The target is viral A-type inclusion protein from Persicobacter, possibly just one domain of it: MTRNLSIFTLLLFLFSCNSEEKKQKEELQSIYNEVIDIHDEAMPRMGTIVRYQSEIQKLLKDSTSSEEQHAQFRQVNVALLKSEKAMMEWMHHLNTQYDTLDYQEARQYLLEEKNNISAINKMMAEAQEEAKNIIP

The starting nanobody, numbered sequentially along its chain: QVQLVESGGGLVQPGGSLRLSCVDSRSISNYPLSNWYRQAPGKERELVAALSGVGFEVYADSVKGRFTISRDNAKNTVYLQMRDLKPEDTAVYYCNLITRDGLSRPPWGQGTQVTVSS

Predicted complex (target, then binder):
């Protein structure tokens, strides 16, 4: 009984370790997919943001707008530039080899990047909306 | 083993042009992000250009107006067309193709050396 119980206990431990490793890999893949989904949602905004920057630059060169409108154009253009730069920097620092990290490090990294790309997507959406509201 | 193969580098004078190619031996039809990086001696790898799966191109400030990224899906190849090359563009260039199965990514390829010298 005791000898057989020790063998079964060891076998159950080995199954638990294998099952936990599989759950960990599936969790990391799920978080990674969320990060990529948010990036894919945000990337079309890059085209719109660049276009709005161009439109605002034209408006700033046109002297028919009031100084108050010019100040508003400059403020919104700063927001557009900041959001574009944030996306560029995020892509620059993205670690595409996160699967070489141990589970806890990889999980922390992916969750941090999910939060980062979510904040960038929101920043881009807000800058885009501000520009839409001021461009005729 | 699946690998990314970069090619098209070489020695060129300032002002010259090169076209780099990146081939992924996996027949993957969708890349959310296709990237070119470069690494100069003693420096960290830096992003040079990115192409989104929906066709938006993004460039580092140092190469805007001089480099163009593109993709030929029929050939499973990503290109970097480099024009008006400068000594500071000297580096080993690497491609990186982001996929949805990212947990099993190939290692970096050998890269392709670009040397710009007068």
């Amino acid at each position: 009984m005791t000898r057989n119980l020790s063998i079964f206990t060891l076998l159950l431990f080995l199954f638990s370790c294998n099952s936990e490793e599989k759950k960990q890999k599936e969790e990391l893949q799920s978080i990674y997919n969320e990060v990529i989904d948010i990036h894919d949602e945000a990337m079309p905004r890059m085209g719109t943001i660049v276009r709005y920057q161009s439109e605002i630059q034209k408006l700033l060169k046109d002297s028919t707008s009031s100084e108050e409108q010019h100040a508003q154009f400059r403020q919104v253009n700063v927001a557009l530039l900041k959001s574009e730069k944030a996306m560029m920097e995020w892509m620059h620092h993205l670690n595409t080899q996160y699967d070489t990290l141990d589970y806890q490090e990889a999980r922390q990294y992916l969750l941090e990047e999910k939060n980062n790309i979510s904040a960038i997507n929101k920043m881009m959406a807000e800058a885009q909306e501000e520009a839409k509201n001021i461009i005729p | 083993q699946v690998q990314l193969v970069e090619s098209g580098g070489g020695l060129v004078q300032p002002g010259g042009s090169l076209r780099l190619s990146c081939v992924d031996s996996r027949s993957i039809s969708n890349y959310p992000l296709s990237n070119w990086y470069r690494q100069a001696p003693g420096k960290e790898r830096e992003l040079v250009a990115a192409l989104s799966g929906v066709g938006f191109e993004v460039y580092a400030d140092s190469v805007k107006g001089r480099f163009t990224i593109s993709r030929d899906n029929a050939k499973n190849t990503v290109y970097l067309q480099m024009r008006d090359l400068k000594p500071e563009d000297t580096a080993v260039y690497y491609c990186n193709l982001i996929t949805r199965d990212g947990l099993s990514r190939p290692p970096w390829g050998q890269g392709t050396q670009v040397t710009v010298s007068s």

All structures here are modelled, and every binding verdict is a prediction drawn from them, not a measurement.

The first step, R100Y+L103P in the binder's CDR3, likely disfavors complex formation. In the starting design, R100 forms salt bridges with target D37 and D40, lies against I36 and makes a backbone hydrogen bond to Q29, while L103 rests on target Y98. The variant has no reliable pose to inspect. Tyrosine cannot replace the positive charge and proline restricts the loop, so either could be responsible. The starting sequence remains the working design.

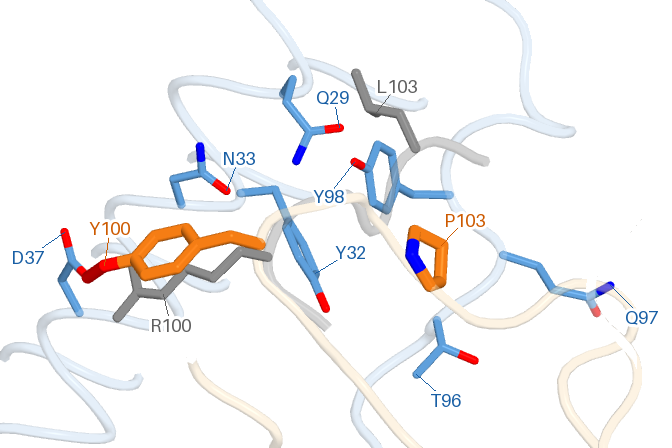
R100Y+L103P near target Q29, Y32, D37 and Y98, with old side chains in gray, new ones in orange and target residues in blue. Throughout, dashed lines are the polar contacts of just the one model drawn; the text counts only contacts that most of the models share.

With G102M+S104D, the predicted interface is better than the working design's, and both edits carry forward. The CDR3 glycine only grazes the target, whereas methionine settles against target L28, Q29, Y32 and Y98 and makes a backbone hydrogen bond to Q29. Position 104 goes from brushing target D99 to having no steady partner. A flexible hydrophobic side chain filling that largely aromatic and aliphatic patch is the natural explanation, though neither edit is tried alone.

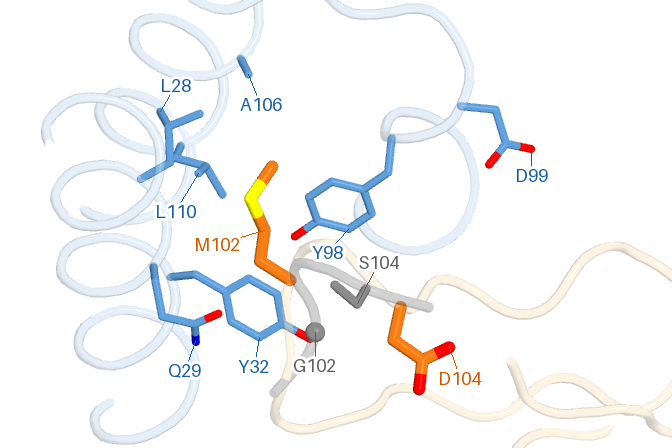
G102M+S104D with target L28, Q29, Y32, Y98 and D99.

Against the working design, I98S+L103D likely loses on binding. Binder I98, in CDR3, sits against target N95, but the smaller serine only skims N95 and Y32. Aspartate at 103 turns a faint contact with target K25 into a salt bridge, and binder R105 gains another with target D99. The pair is dropped despite those new charge pairs, perhaps because they cannot make up for the lost packing.

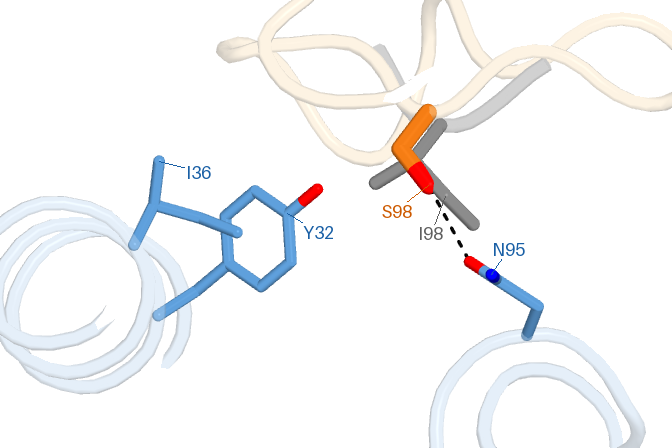
I98S beside target Y32, I36 and N95.

As for N35H in CDR1, the binder is expected to bind about as well as before. Asparagine has no steady contact, and the larger histidine reaches target M91. That extra contact brings no clear predicted benefit, so N35 stays.

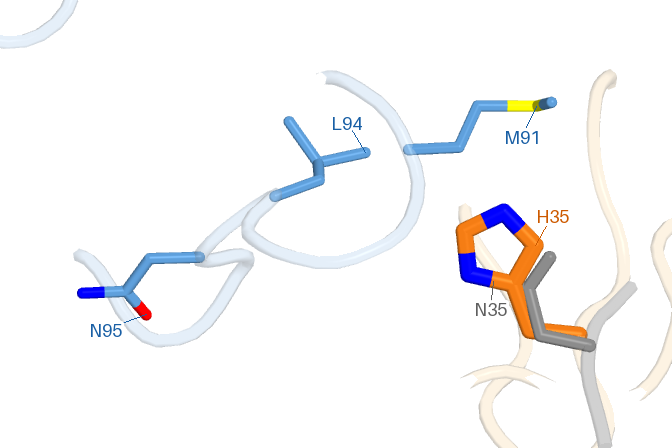
N35H with target M91, L94 and N95.

E57P in CDR2 likely favors complex formation, and it joins the working design. Neither glutamate nor proline keeps a steady contact with the target. The gains appear elsewhere, with binder L47 meeting target H92 and binder A50 meeting target M91. Proline limits backbone motion, so it may hold this stretch in a shape that seats the nearby residues better.

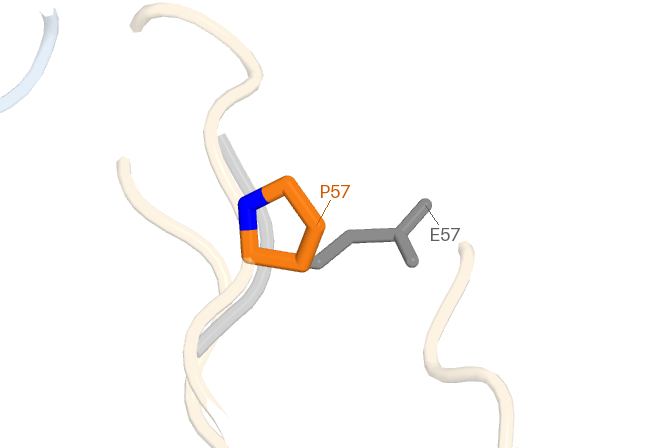
E57P, with no target residue close enough to draw.

For Y59I, also in CDR2, the modelled interface comes out worse, so the tyrosine stays. Both side chains make only glancing contact with target M88, which leaves the result unexplained by the contacts.

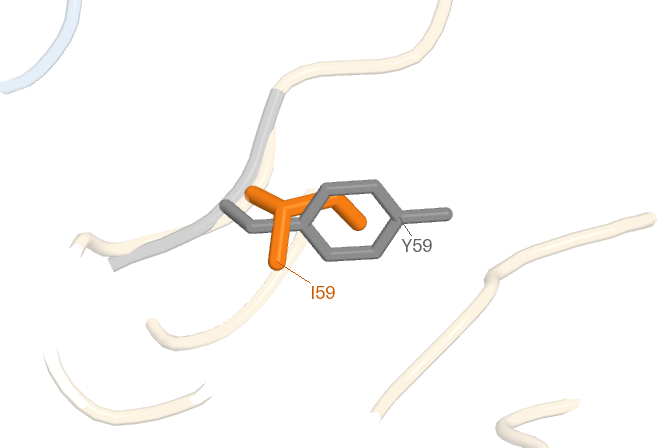
Y59I, with no target residue near enough to show.

S52A likely loses to the working design on binding. Serine and alanine both sit against target M43, but with alanine, binder F56 loses its own contact with that methionine. The edit removes just a hydroxyl, which may help organize CDR2 so that the phenylalanine lands properly. S52 is retained.

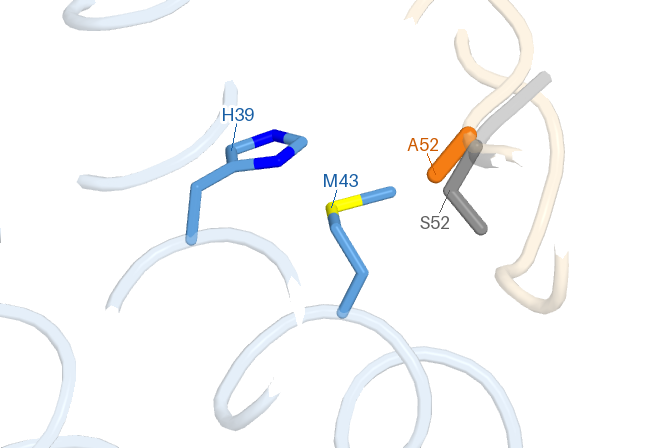
S52A next to target H39 and M43.

With L103Q, the binder ends up binding better in the prediction, and the edit is kept. Leucine by now leans on target K25, while glutamine has no steady partner. Elsewhere, binder Y37 gains a hydrogen bond to target H92, and binder M102 gives up its packing against target Q29. A neutral polar side chain may suit this peripheral spot, or the loop may simply settle differently.

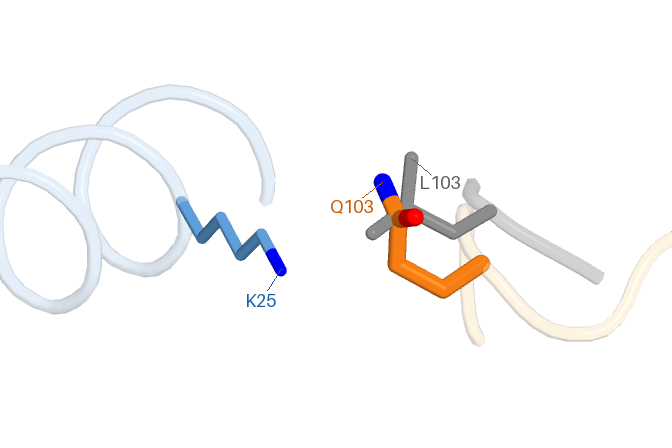
L103Q near target K25.

F56L+R100W likely disfavors complex formation by a wide margin and is discarded. In the working design, binder F56 covers target M43, P44 and G47, and binder R100 pairs with target D37 and D40. No dependable pose emerges for the variant. Shrinking the CDR2 aromatic and removing the CDR3 charge disturb two contact sites at once, so their shares of the loss cannot be separated.

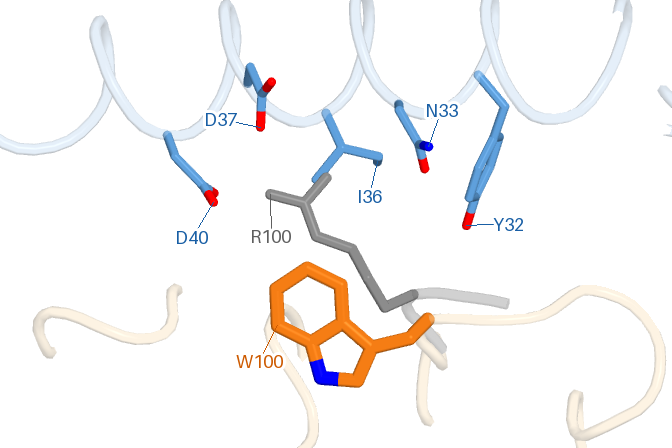
R100W laid onto the earlier design's pose, with target Y32, N33, I36, D37 and D40.

The predicted interface for I98F+D101E is worse than the working design's, and neither edit is kept. Phenylalanine trades the isoleucine's contact with target N95 for Y32 and L94, while position 101 just brushes target Q29 with either acid. Binder Y37 loses its hydrogen bond to target H92, and binder L47 comes off target M88. The bulky ring may be shifting how the binder sits, though the glutamate could contribute.

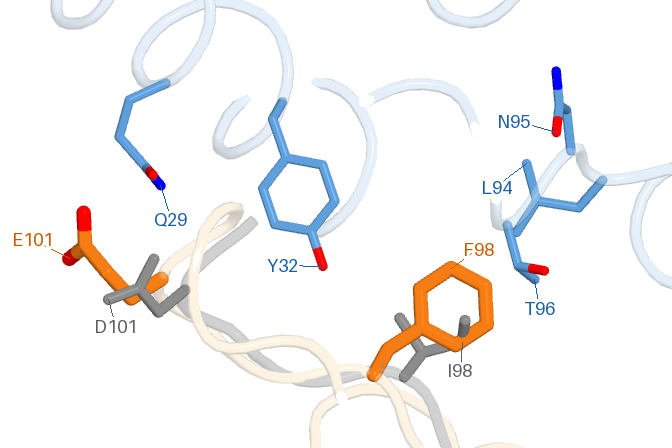
I98F+D101E among target Q29, Y32, L94, N95 and T96.

Against the working design, P32Y+M102T likely loses heavily on binding. In CDR1, proline touches only target I36, and tyrosine adds H39 and D40, including a hydrogen bond to H39. At 102, threonine keeps target Y32 and Y98 and gains a hydrogen bond to Q29, but it falls short of L28 and L110, which methionine reaches. Losing that hydrophobic reach is a plausible cause, though the new tyrosine may also cost something. Both edits are left behind.

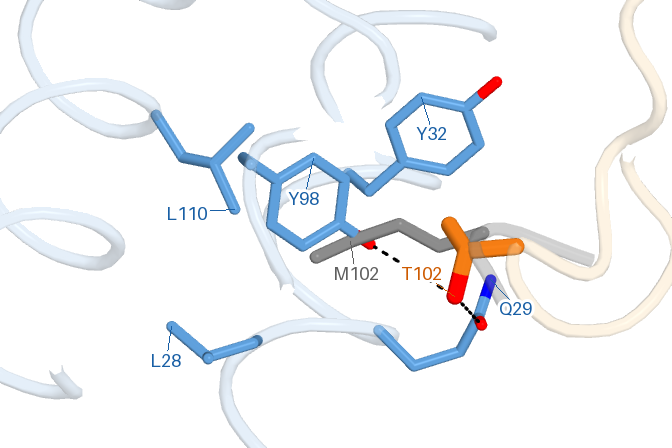
M102T with target L28, Q29, Y32, Y98 and L110.

As for I98V, the binder is predicted to bind worse, so isoleucine stays. Valine, one carbon smaller, loses the packing against target N95 and only grazes Y32, I36 and T96. The hydrogen bond from binder Y37 to target H92 also disappears. This single edit, together with the serine and phenylalanine variants, suggests a site that is particular about size and shape.

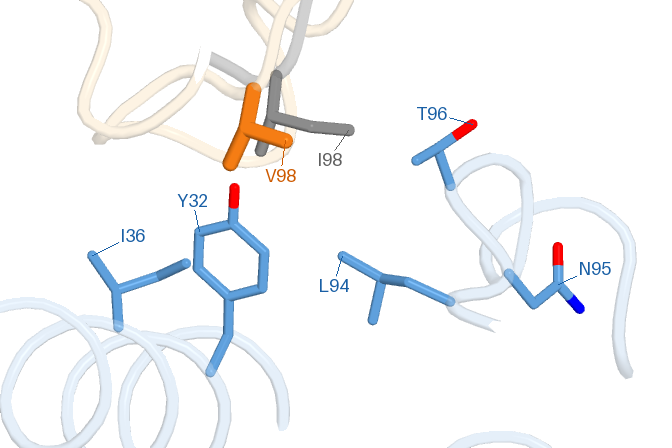
I98V beside target Y32, I36, L94, N95 and T96.

T99N+Q103I in CDR3 likely disfavors complex formation strongly, and the working design is unchanged. Position 99 keeps its backbone hydrogen bond to target Y32, and position 103 has no steady partner before or after. The losses are farther away: binder Y37 gives up hydrogen bonds to target H92 and N95, and binder F56 leaves target G47. The local contacts don't explain so large a drop, although a change in loop shape might.

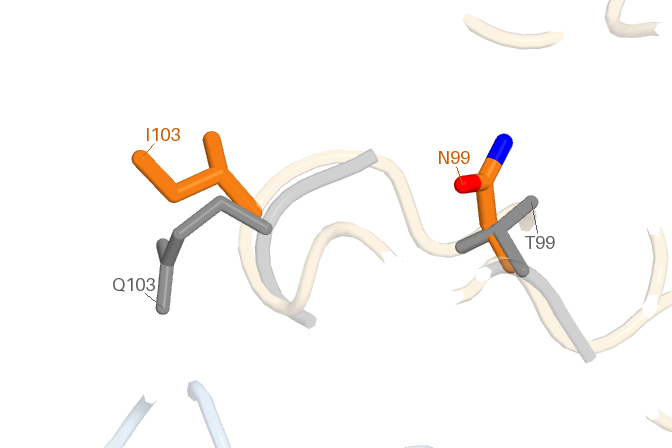
T99N+Q103I, with no target residue close enough to draw.

P32F+V58A gives a better predicted interface, and both edits enter the working design. Phenylalanine keeps the proline's contact with target I36 and adds H39 and W90, a good setting for an aromatic ring. In CDR2, alanine holds on to target M43 and M46 but gives up the valine's contacts with M88 and M91. Binder K64 gains target V50 and binder I98 gains T96, while binder D61 moves close to the like-charged target E84.

The ring may supply the gain, or the smaller alanine may let the binder reseat, and the pair cannot tell us which. Binder Y37 loses both hydrogen bonds here too, so that loss alone is a poor explanation for the earlier drops.

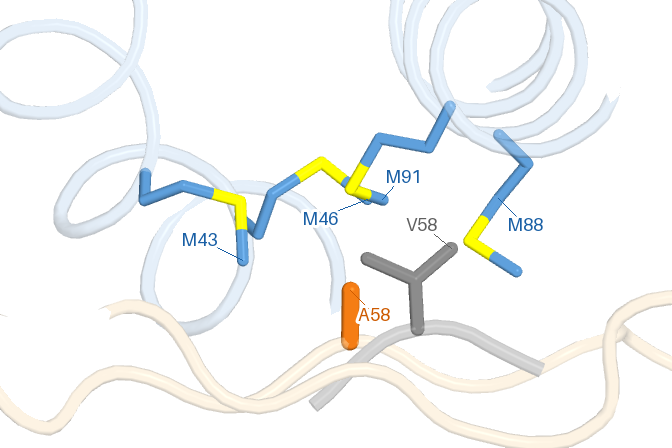
V58A with target M43, M46, M88 and M91.

Against the working design, L33F+F56L likely loses on binding by a large margin, and it is rejected. In CDR1, leucine lies against target H39 and M91, whereas phenylalanine keeps M91 and swaps H39 for L94. Leucine at 56 still touches target M43 and P44, but binder A58 comes off target M43 and M46, and binder K64 off target V50. This suggests that the CDR2 side loosens, which either edit could cause.

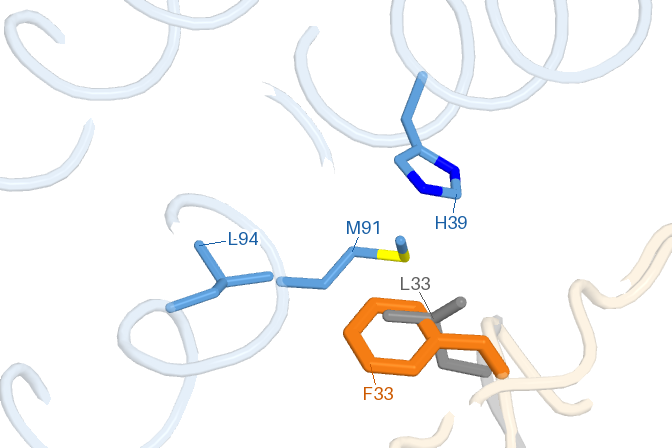
L33F near target H39, M91 and L94.

The best design therefore carries P32F+E57P+V58A+G102M+L103Q+S104D. It is predicted to bind far better than the start, with a confidently modelled interface.

Its sequence: QVQLVESGGGLVQPGGSLRLSCVDSRSISNYFLSNWYRQAPGKERELVAALSGVGFPAYADSVKGRFTISRDNAKNTVYLQMRDLKPEDTAVYYCNLITRDMQDRPPWGQGTQVTVSS

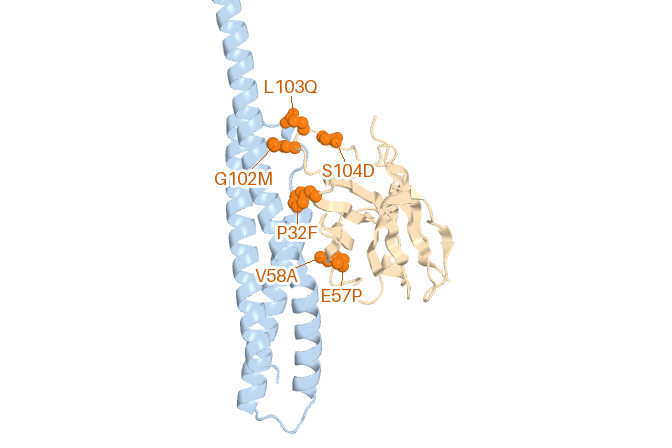
The whole final complex, with the target in pale blue, the binder in pale orange and side chains that differ from the start as orange spheres.

For this target, the predictions favor broad hydrophobic coverage of its helices. Binder F32 and L33 cover target I36, H39, W90 and M91 between them. Binder L47, A50, S52, F56 and A58 spread over the methionine-rich surface of target M43, M46, M88 and M91. That points to aromatic rings at 32 and 56, leucine at 33 and 47, and small side chains at 50, 52 and 58, with the serine hydroxyl retained.

In CDR3, the favored design has isoleucine at 98 against target T96 and a long hydrophobic side chain at 102 against target L28, Y32 and Y98. Backbone hydrogen bonds tie binder T99 to target Y32, and binder R100 and M102 to target Q29. Positive side chains meet the target's acids: binder R100 with D40, R105 with D99, and K64 with E84. Proline at 57, glutamine at 103 and tyrosine at 59 are also preferred, despite making little or no direct contact.

The predictions argue against resizing binder I98, and against replacing R100 with an aromatic, shrinking F56 or shortening M102, although those last three are seen only in paired edits. They also give no reason to chase a hydrogen bond or salt bridge for its own sake, since variants that add one can still come out worse.